# Designing a minibinder for a DUF6393 family protein

The target was a DUF6393 family protein from Gammaproteobacteria.

Target sequence: MRYLVVALIVMGSGFQHVLATDLSAMLDEVHSSRKPVGFEQVDVSDVVARYFPLNTRKAVIVQAFTLSETSKIIEDTPDTLVVRDKRGQAILEPDASSVVMIFTFNKNSTLGQVHAVRLKSQ

Starting binder sequence: DLLKRIIEPISDRLAIIIAKYSQYKRNNDDDDDDDDTNNPFGVSKRQVHMMQKMMFFLDYLLDQ

Computed backbone of the complex, before any changes:
């Protein structure tokens, strides 16, 4: 009985903690990718795809970004979710960074394609 | 502030257009011609660069 209660608490807490930690680690990694030169769009899709593999359900992705304080869902349609994450102050900070993630879904609301780009904010 | 509520959606729309342009270019990287009329958004590379400049400027205004 005692080990069952501890296991349930650990799994519940571990799930929410792991999800939030994994998203934060993914966001750290995309913002640490190769810095764009000028108005280049640096492709960071492979990083995002490692965190959100194909066939991940849309609801899981939406929940993950709803928990993020730095991410904003800027488009949400049955077949597309676009999320923007910004760091630093635009123009004033040379390390300011913006990432835009496009999640494209199959008709059964599972992830079919990921495209993500890092944009320099100046 | 009502101005920030107007500016932020415009910046987000520009970000969407820029990212979708990048997705189109990645998916059609064999299409090397300078004719931008074939892309689904009707925007040229020069227009995309102008949109990025505007997005950065709007983000600067939002950060104030």
């Amino acid at each position: 009985m005692r080990y069952l209660v501890v296991a349930l608490i650990v799994m519940g807490s571990g799930f929410q903690h792991v999800l939030a930690t994994d998203l934060s680690a993914m966001l750290d990694e995309v913002h640490s990718s190769r810095k764009p030169v000028g108005f280049e769009q640096v492709d960071v899709s492979d990083v995002v795809a490692r965190y959100f593999p194909l066939n991940t359900r849309k609801a899981v992705i939406v929940q993950a970004f709803t928990l993020s304080e730095t991410s904003k869902i800027i488009e949400d349609t049955p077949d597309t979710l676009v999320v923007r994450d910004k760091r630093g102050q635009a123009i004033l900070e040379p390390d300011a960074s913006s990432v835009v993630m496009i999640f494209t879904f199959n008709k059964n609301s599972t992830l079919g394609q990921v495209h993500a780009v890092r944009l320099k904010s100046q | 502030d009502l101005l920030k509520r107007i500016i932020e959606p415009i910046s987000d729309r520009l970000a969407i257009i820029i990212a979708k342009y990048s997705q189109y270019k990645r998916n059609n990287d064999d299409d090397d011609d300078d004719d931008d009329t074939n892309n689904p958004f009707g925007v040229s590379k020069r227009q995309v660069h102008m949109m990025q400049k505007m997005m950065f400027f709007l983000d600067y205004l939002l950060d104030q």

All structures and binding effects here are computed predictions that would need confirming by experiment.

## The two helices and their polar contacts

The mutant S22H+M55I+D59W underperformed in silico against the starting design, which served as the first reference. On binder helix 1, His22 kept the serine's hydrogen bond to target His115 and added contacts with Asp43 and Val117. On helix 2, Ile55 lost the methionine's contacts with target Arg84 and Leu119, while Trp59 traded salt bridges to Arg84 and Lys86 for contact with Ser98. The helix 2 losses probably outweighed any gain.

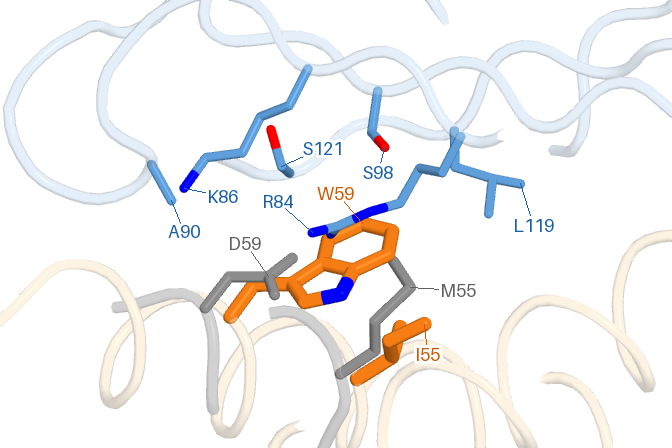
D59W and M55I near target Arg84, Lys86, Ser98 and Leu119, with old side chains in gray, new ones in orange and target residues in blue. Dashes in these pictures mark polar contacts in a single prediction; the text follows the consensus of the predictions, so the two can differ.

Q23F, on helix 1, left predicted affinity about the same. Phenylalanine still lay against target His115 but lacked the glutamine's backbone hydrogen bond, and binder Lys20 lost its salt bridge to target Glu75. Neither bond seemed essential in this mutant.

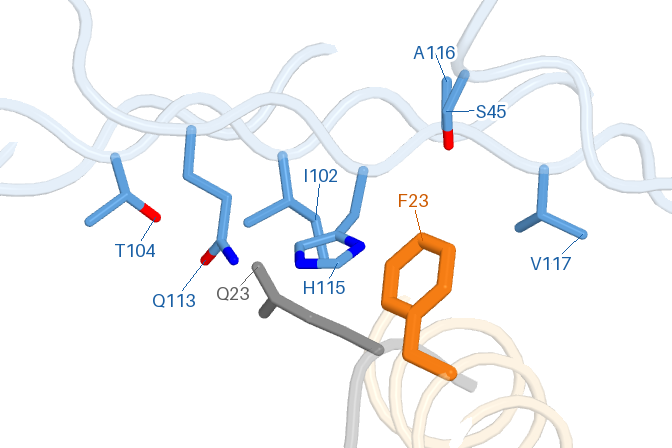
Q23F beside target Ile102, Gln113 and His115.

Predicted affinity decreased sharply with D12A+I18K+D63F. In the reference, binder Asp12 formed salt bridges with target Lys72 and Arg84, Ile18 rested against target Gln41 and Leu119, and Asp63 met target Gln89. The mutant could not be placed reliably on the target, so its contacts are unknown. Removing a well-paired charge or putting a new one beside a leucine could each be costly.

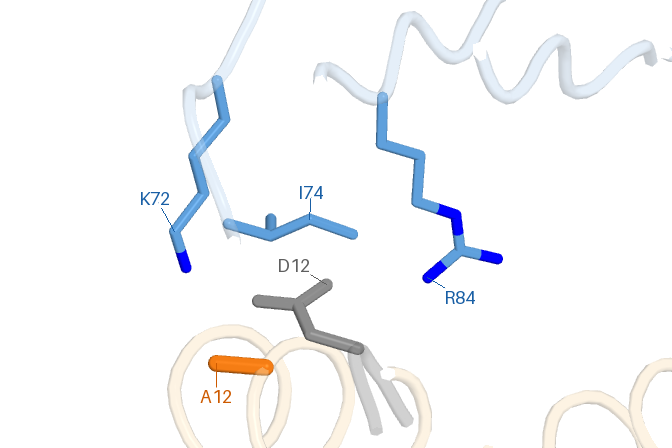
D12A, overlaid on the reference pose, with target Lys72, Ile74 and Arg84.

R26N made little difference to predicted binding. Arg26, on binder helix 1, had formed a salt bridge with target Asp43, hydrogen-bonded to Ser45 and leaned on His115. The shorter, neutral asparagine offered only a hydrogen bond to Asp43, though a new backbone hydrogen bond between binder Ala19 and target His115 may have compensated.

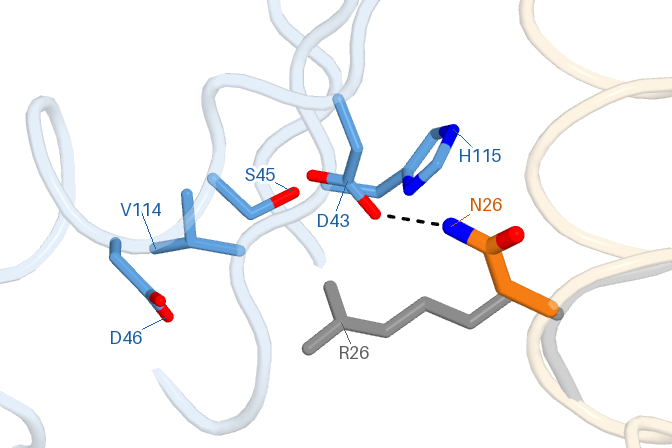
R26N near target Asp43, Ser45 and His115.

The pair R26N+D59W was predicted to diminish binding. Binder Asn26 again hydrogen-bonded to target Asp43, and since that replacement was neutral alone, D59W was the likely cause. The tryptophan spread over target Lys86, Arg87, Ala90, Ala96 and Ser97, but this apparently could not substitute for an aspartate pairing with the positive Arg84 and Lys86.

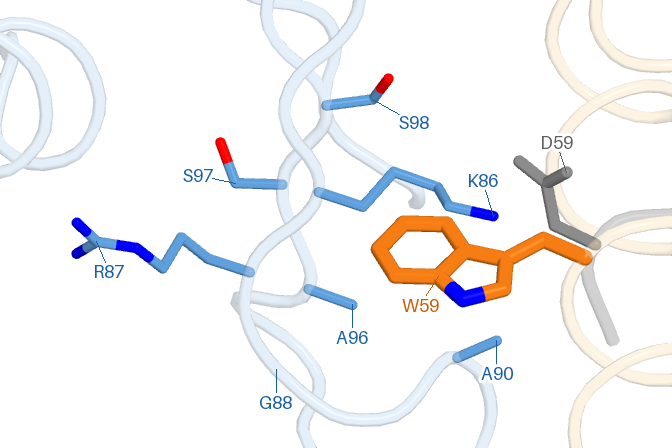
D59W among target Lys86, Arg87, Ala90, Ala96 and Ser97.

With Q23L, predicted affinity held steady. Leucine preserved both the contact with target His115 and the backbone hydrogen bond, suggesting that neither required the glutamine's amide.

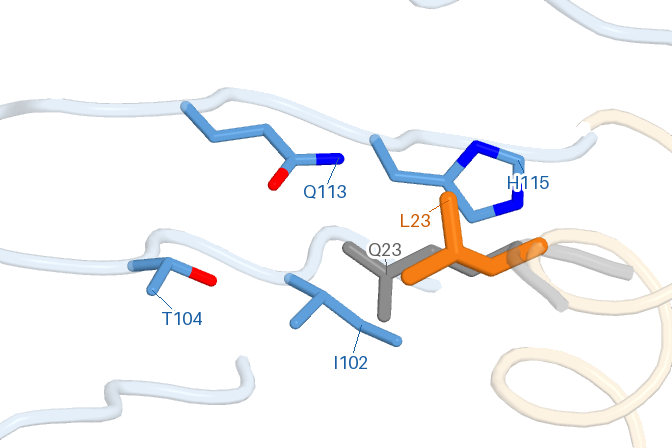
Q23L alongside target Ile102, Thr104, Gln113 and His115.

The helix 2 mutant F56W+D59I+L62M underperformed the reference in silico. Binder Phe56 had lain against target Lys120 and Ser121, whereas Trp56 contacted Ser121 and Gln122 and hydrogen-bonded to their backbone. Binder Met62, like the leucine before it, only grazed target Lys86. Ile59 could not form the aspartate's salt bridges, a plausible cause of the decline, although the replacements were not tested separately.

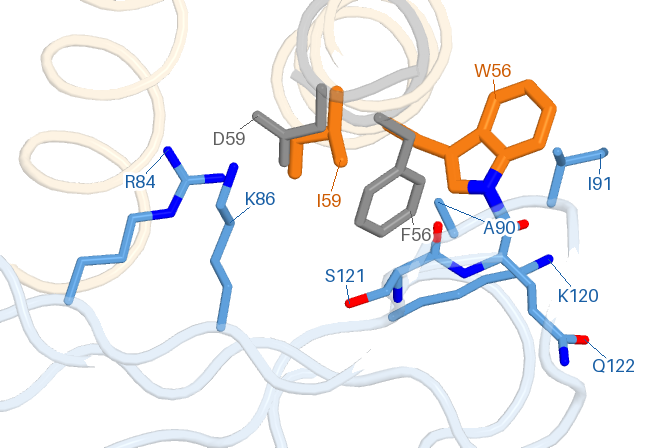
F56W and D59I with target Arg84, Lys86, Ser121 and Gln122.

## Along helix 1

Q23I performed on a par with the reference in silico. Isoleucine stayed against target His115 without the backbone hydrogen bond, much as phenylalanine had, again suggesting that the bond was dispensable in the starting design.

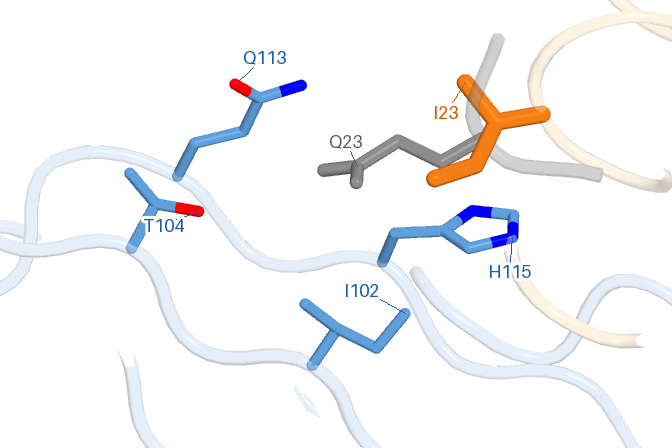
Q23I next to target Ile102, Gln113 and His115.

I16K+I18V brought no clear change in predicted affinity. Binder Lys16 exchanged the isoleucine's hydrophobic contact with target Ile74 for a salt bridge to Glu75 and contact with Val82, perhaps an even trade. The smaller Val18 still reached target Gln41 and Leu119.

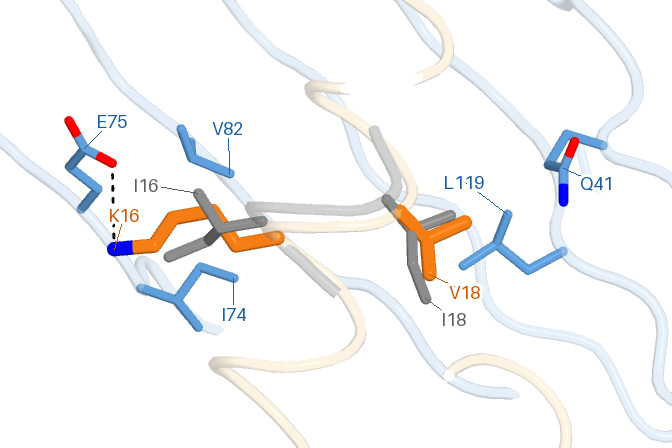
I16K and I18V with target Gln41, Ile74, Glu75, Val82 and Leu119.

Predicted affinity increased with R26K+D34E. Binder Lys26 retained the arginine's salt bridge to target Asp43 and its contact with His115, but dropped the hydrogen bond to Ser45. Binder residue 34, in a loop, had no lasting contact with the target before or after. The contacts do not explain the gain or show which replacement supplied it. Both were carried forward in the new reference.

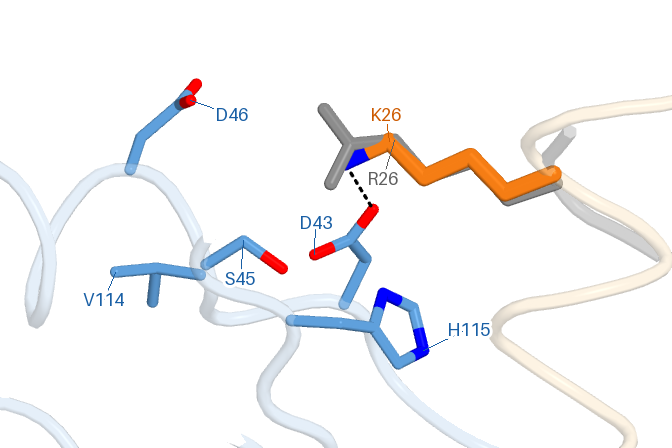
R26K beside target Asp43, Ser45 and His115.

Q23L, made on this new reference, was predicted to diminish binding. Here binder Gln23 touched target Ile102 as well as His115, and leucine kept only the His115 interactions. That lost contact may be why a previously neutral replacement now carried a cost.

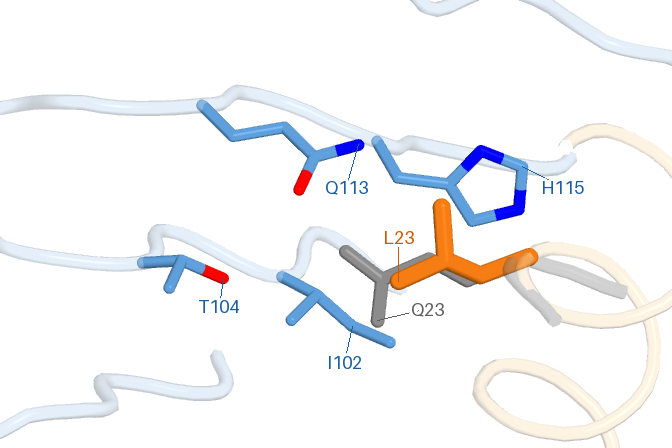
Q23L near target Ile102, Thr104 and His115.

E8I decreased predicted affinity. Binder Glu8, early in helix 1, had formed a salt bridge with target Lys72, which the isoleucine hardly reached. A lysine partner probably calls for a negative charge that a hydrocarbon side chain cannot supply.

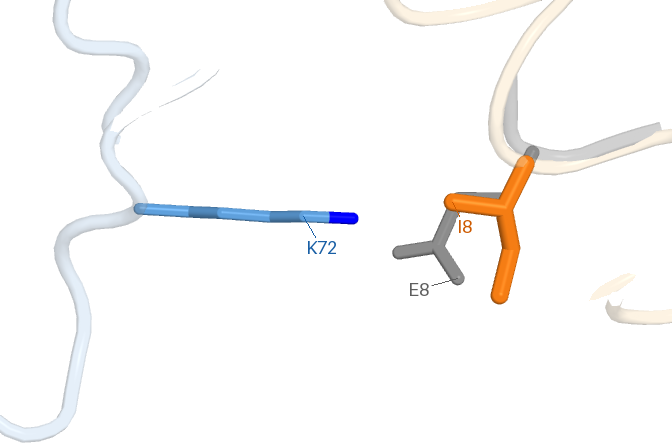
E8I opposite target Lys72.

The mutant S11Y+Y21Q underperformed in silico. Binder Ser11 had hydrogen-bonded to target Arg84, whereas tyrosine lay against Arg84 and Lys86 and bonded to Ser98. Binder Ala15 and Met55 both lost contact with Arg84, so the large ring may have disturbed the fit around that arginine. Binder residue 21 made no consistent target contact in either form, though an indirect effect remains possible.

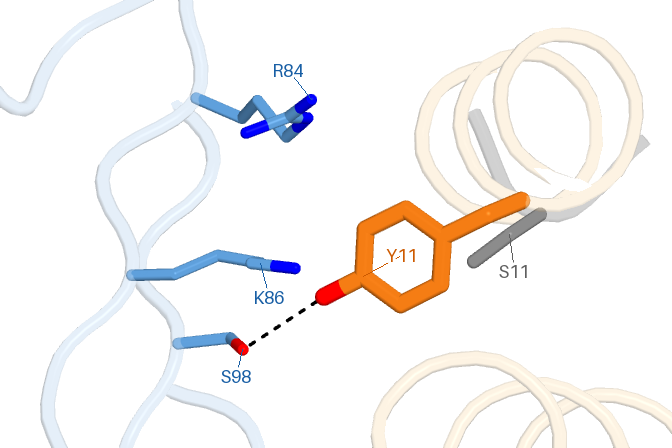
S11Y with target Arg84, Lys86 and Ser98.

## The periphery of the interface

D1S+P9R+F41L was predicted to boost binding, and all three replacements joined the reference. None of these binder positions engaged the target steadily before or after, so the contacts offer no explanation. Residues 1 and 41 lay in loops and residue 9 in helix 1. Proline tends to disrupt helices, so its removal may have steadied the stretch carrying Glu8 and Asp12, but no mutant isolated that effect.

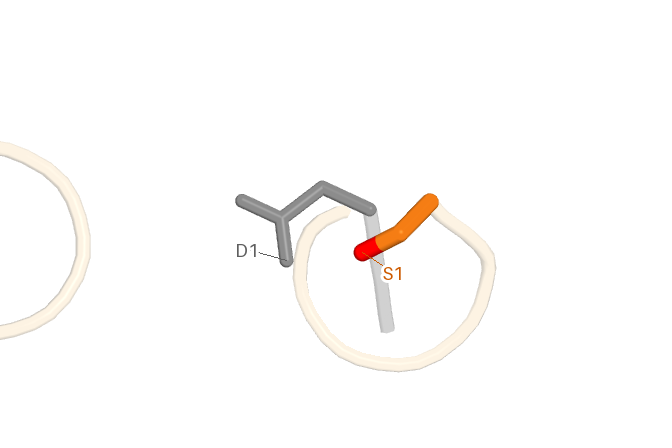
D1S on the binder, with no target residue near enough to draw.

## Around target His115

A19W caused a large decrease in predicted affinity. The small Ala19 of binder helix 1 had sat against target Val100 and Ile102, while tryptophan contacted Ile102, His115 and Val117. Its neighbors suffered: binder Lys20 lost its salt bridge to target Glu75, and binder Ser22 and Gln23 lost their hydrogen bonds to His115. The bulky ring likely kept the helix from settling close to the target.

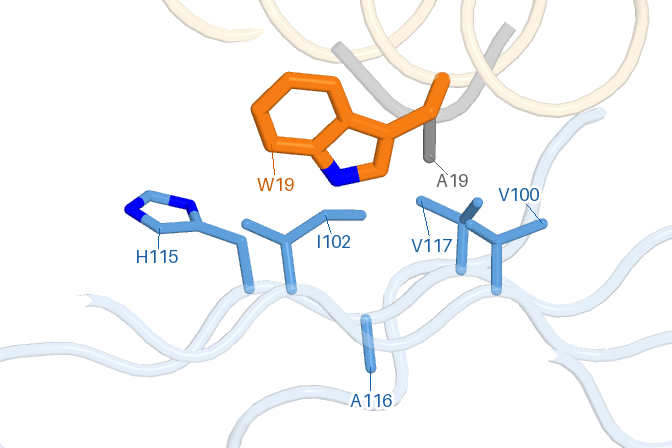
A19W against target Val100, Ile102, His115 and Val117.

In silico, K26H underperformed the reference. Histidine maintained contact with target His115, but made a hydrogen bond to Asp43 where lysine had made a salt bridge. Lysine's reach and charge may suit this site together. Charge alone is an incomplete explanation, since neutral asparagine had earlier matched arginine.

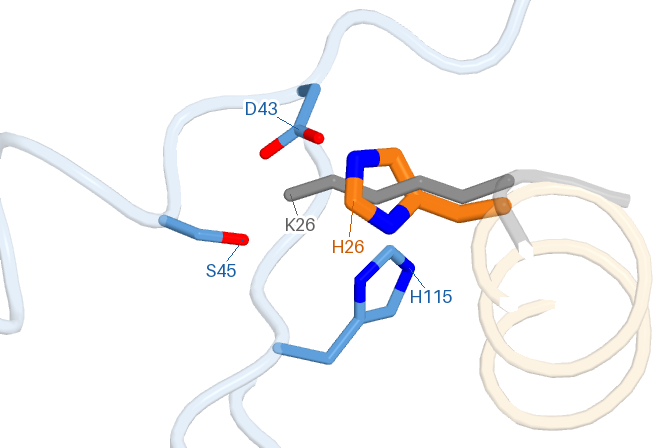
K26H near target Asp43, Ser45 and His115.

Predicted binding was essentially unchanged by Q23L+N38D. Binder Leu23 reproduced the glutamine's interactions with target His115, and loop residue 38 had no stable target contact in either form. Binder Lys26 lost some packing but kept its salt bridge. In this reference Gln23 lacked the contact with target Ile102, which may be why leucine was tolerated again.

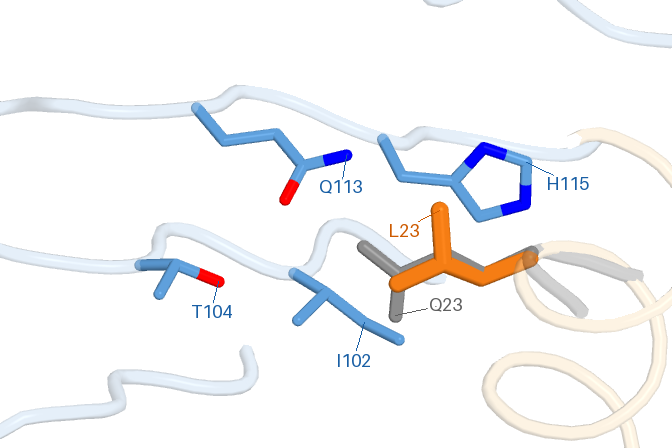
Q23L with target Ile102, Thr104, Gln113 and His115.

## Near target Phe39 and Arg84

H49R, on helix 2, outperformed the reference in silico and was carried forward. The histidine had rested on target Phe39, which the arginine only brushed. Meanwhile binder Gln52, about a turn along the helix, gained a hydrogen bond to the backbone of Phe39. The benefit may therefore have been indirect, coming from a better-placed neighbor.

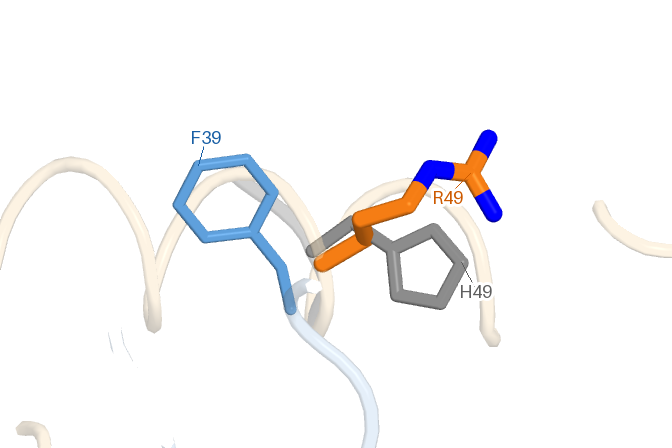
H49R beside target Phe39.

Predicted affinity decreased with A15T+Q23F. Binder Thr15 added target Ile74 and Val100 to the alanine's contact with Arg84, while Phe23 kept the interactions with target His115 and also reached Gln113. On helix 2, however, binder Gln52 lost its hold on target Leu119 and Lys120, and Phe56 parted from target Ser97. Extra bulk on helix 1 may have shifted helix 2. Q23F had been neutral only on an earlier reference, so the loss cannot be assigned to threonine alone.

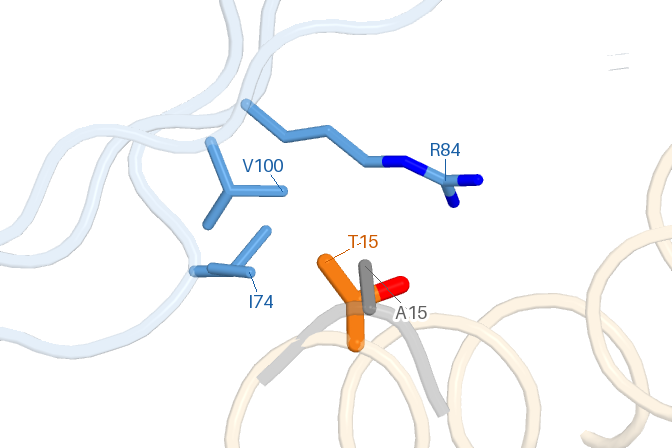
A15T among target Ile74, Arg84 and Val100.

## The interface as a whole

The best design carried D1S+P9R+R26K+D34E+F41L+H49R and far outperformed the starting binder in silico, with a confidently modelled interface.

Final sequence: SLLKRIIERISDRLAIIIAKYSQYKKNNDDDDDEDDTNNPLGVSKRQVRMMQKMMFFLDYLLDQ

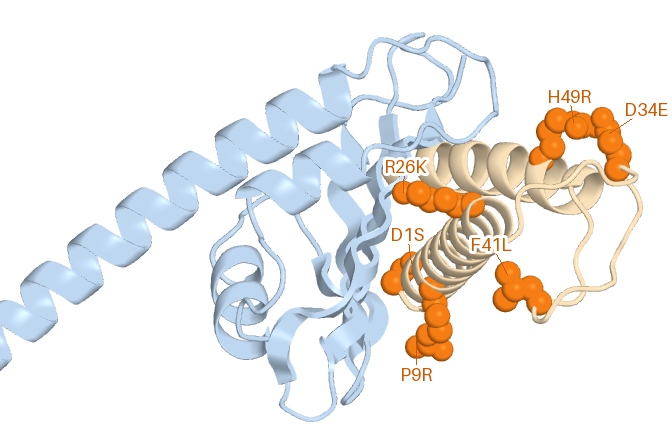
The final complex, with the target in pale blue, the binder in pale orange and side chains that differ from the start as orange spheres.

The predictions favor acidic binder residues facing the target's basic ones: Glu8 for Lys72, Asp12 for Lys72 and Arg84, and Asp59 for Arg84 and Lys86. Every mutant that removed one underperformed, with the clearest evidence at positions 8 and 59. At binder position 26, facing target Asp43, they favor lysine.

Where helix 1 lies close to the target, small side chains are preferred, above all Ala19 against target Val100 and Ile102, and more tentatively Ser11 and Ala15. Binder Ile18, Met55 and Phe56 provide hydrophobic contact around target Leu119, while Tyr60 covers target Ile91 and Leu92. Binder Gln52 supplies hydrogen bonds to the target backbone, with arginine favored nearby at position 49. Position 23 often tolerates hydrophobic residues, but none improved on glutamine.

The predictions argue against trading the binder's acidic salt bridges for hydrophobic bulk, and against putting large rings at the small positions of helix 1, even when the new side chain touches more of the target.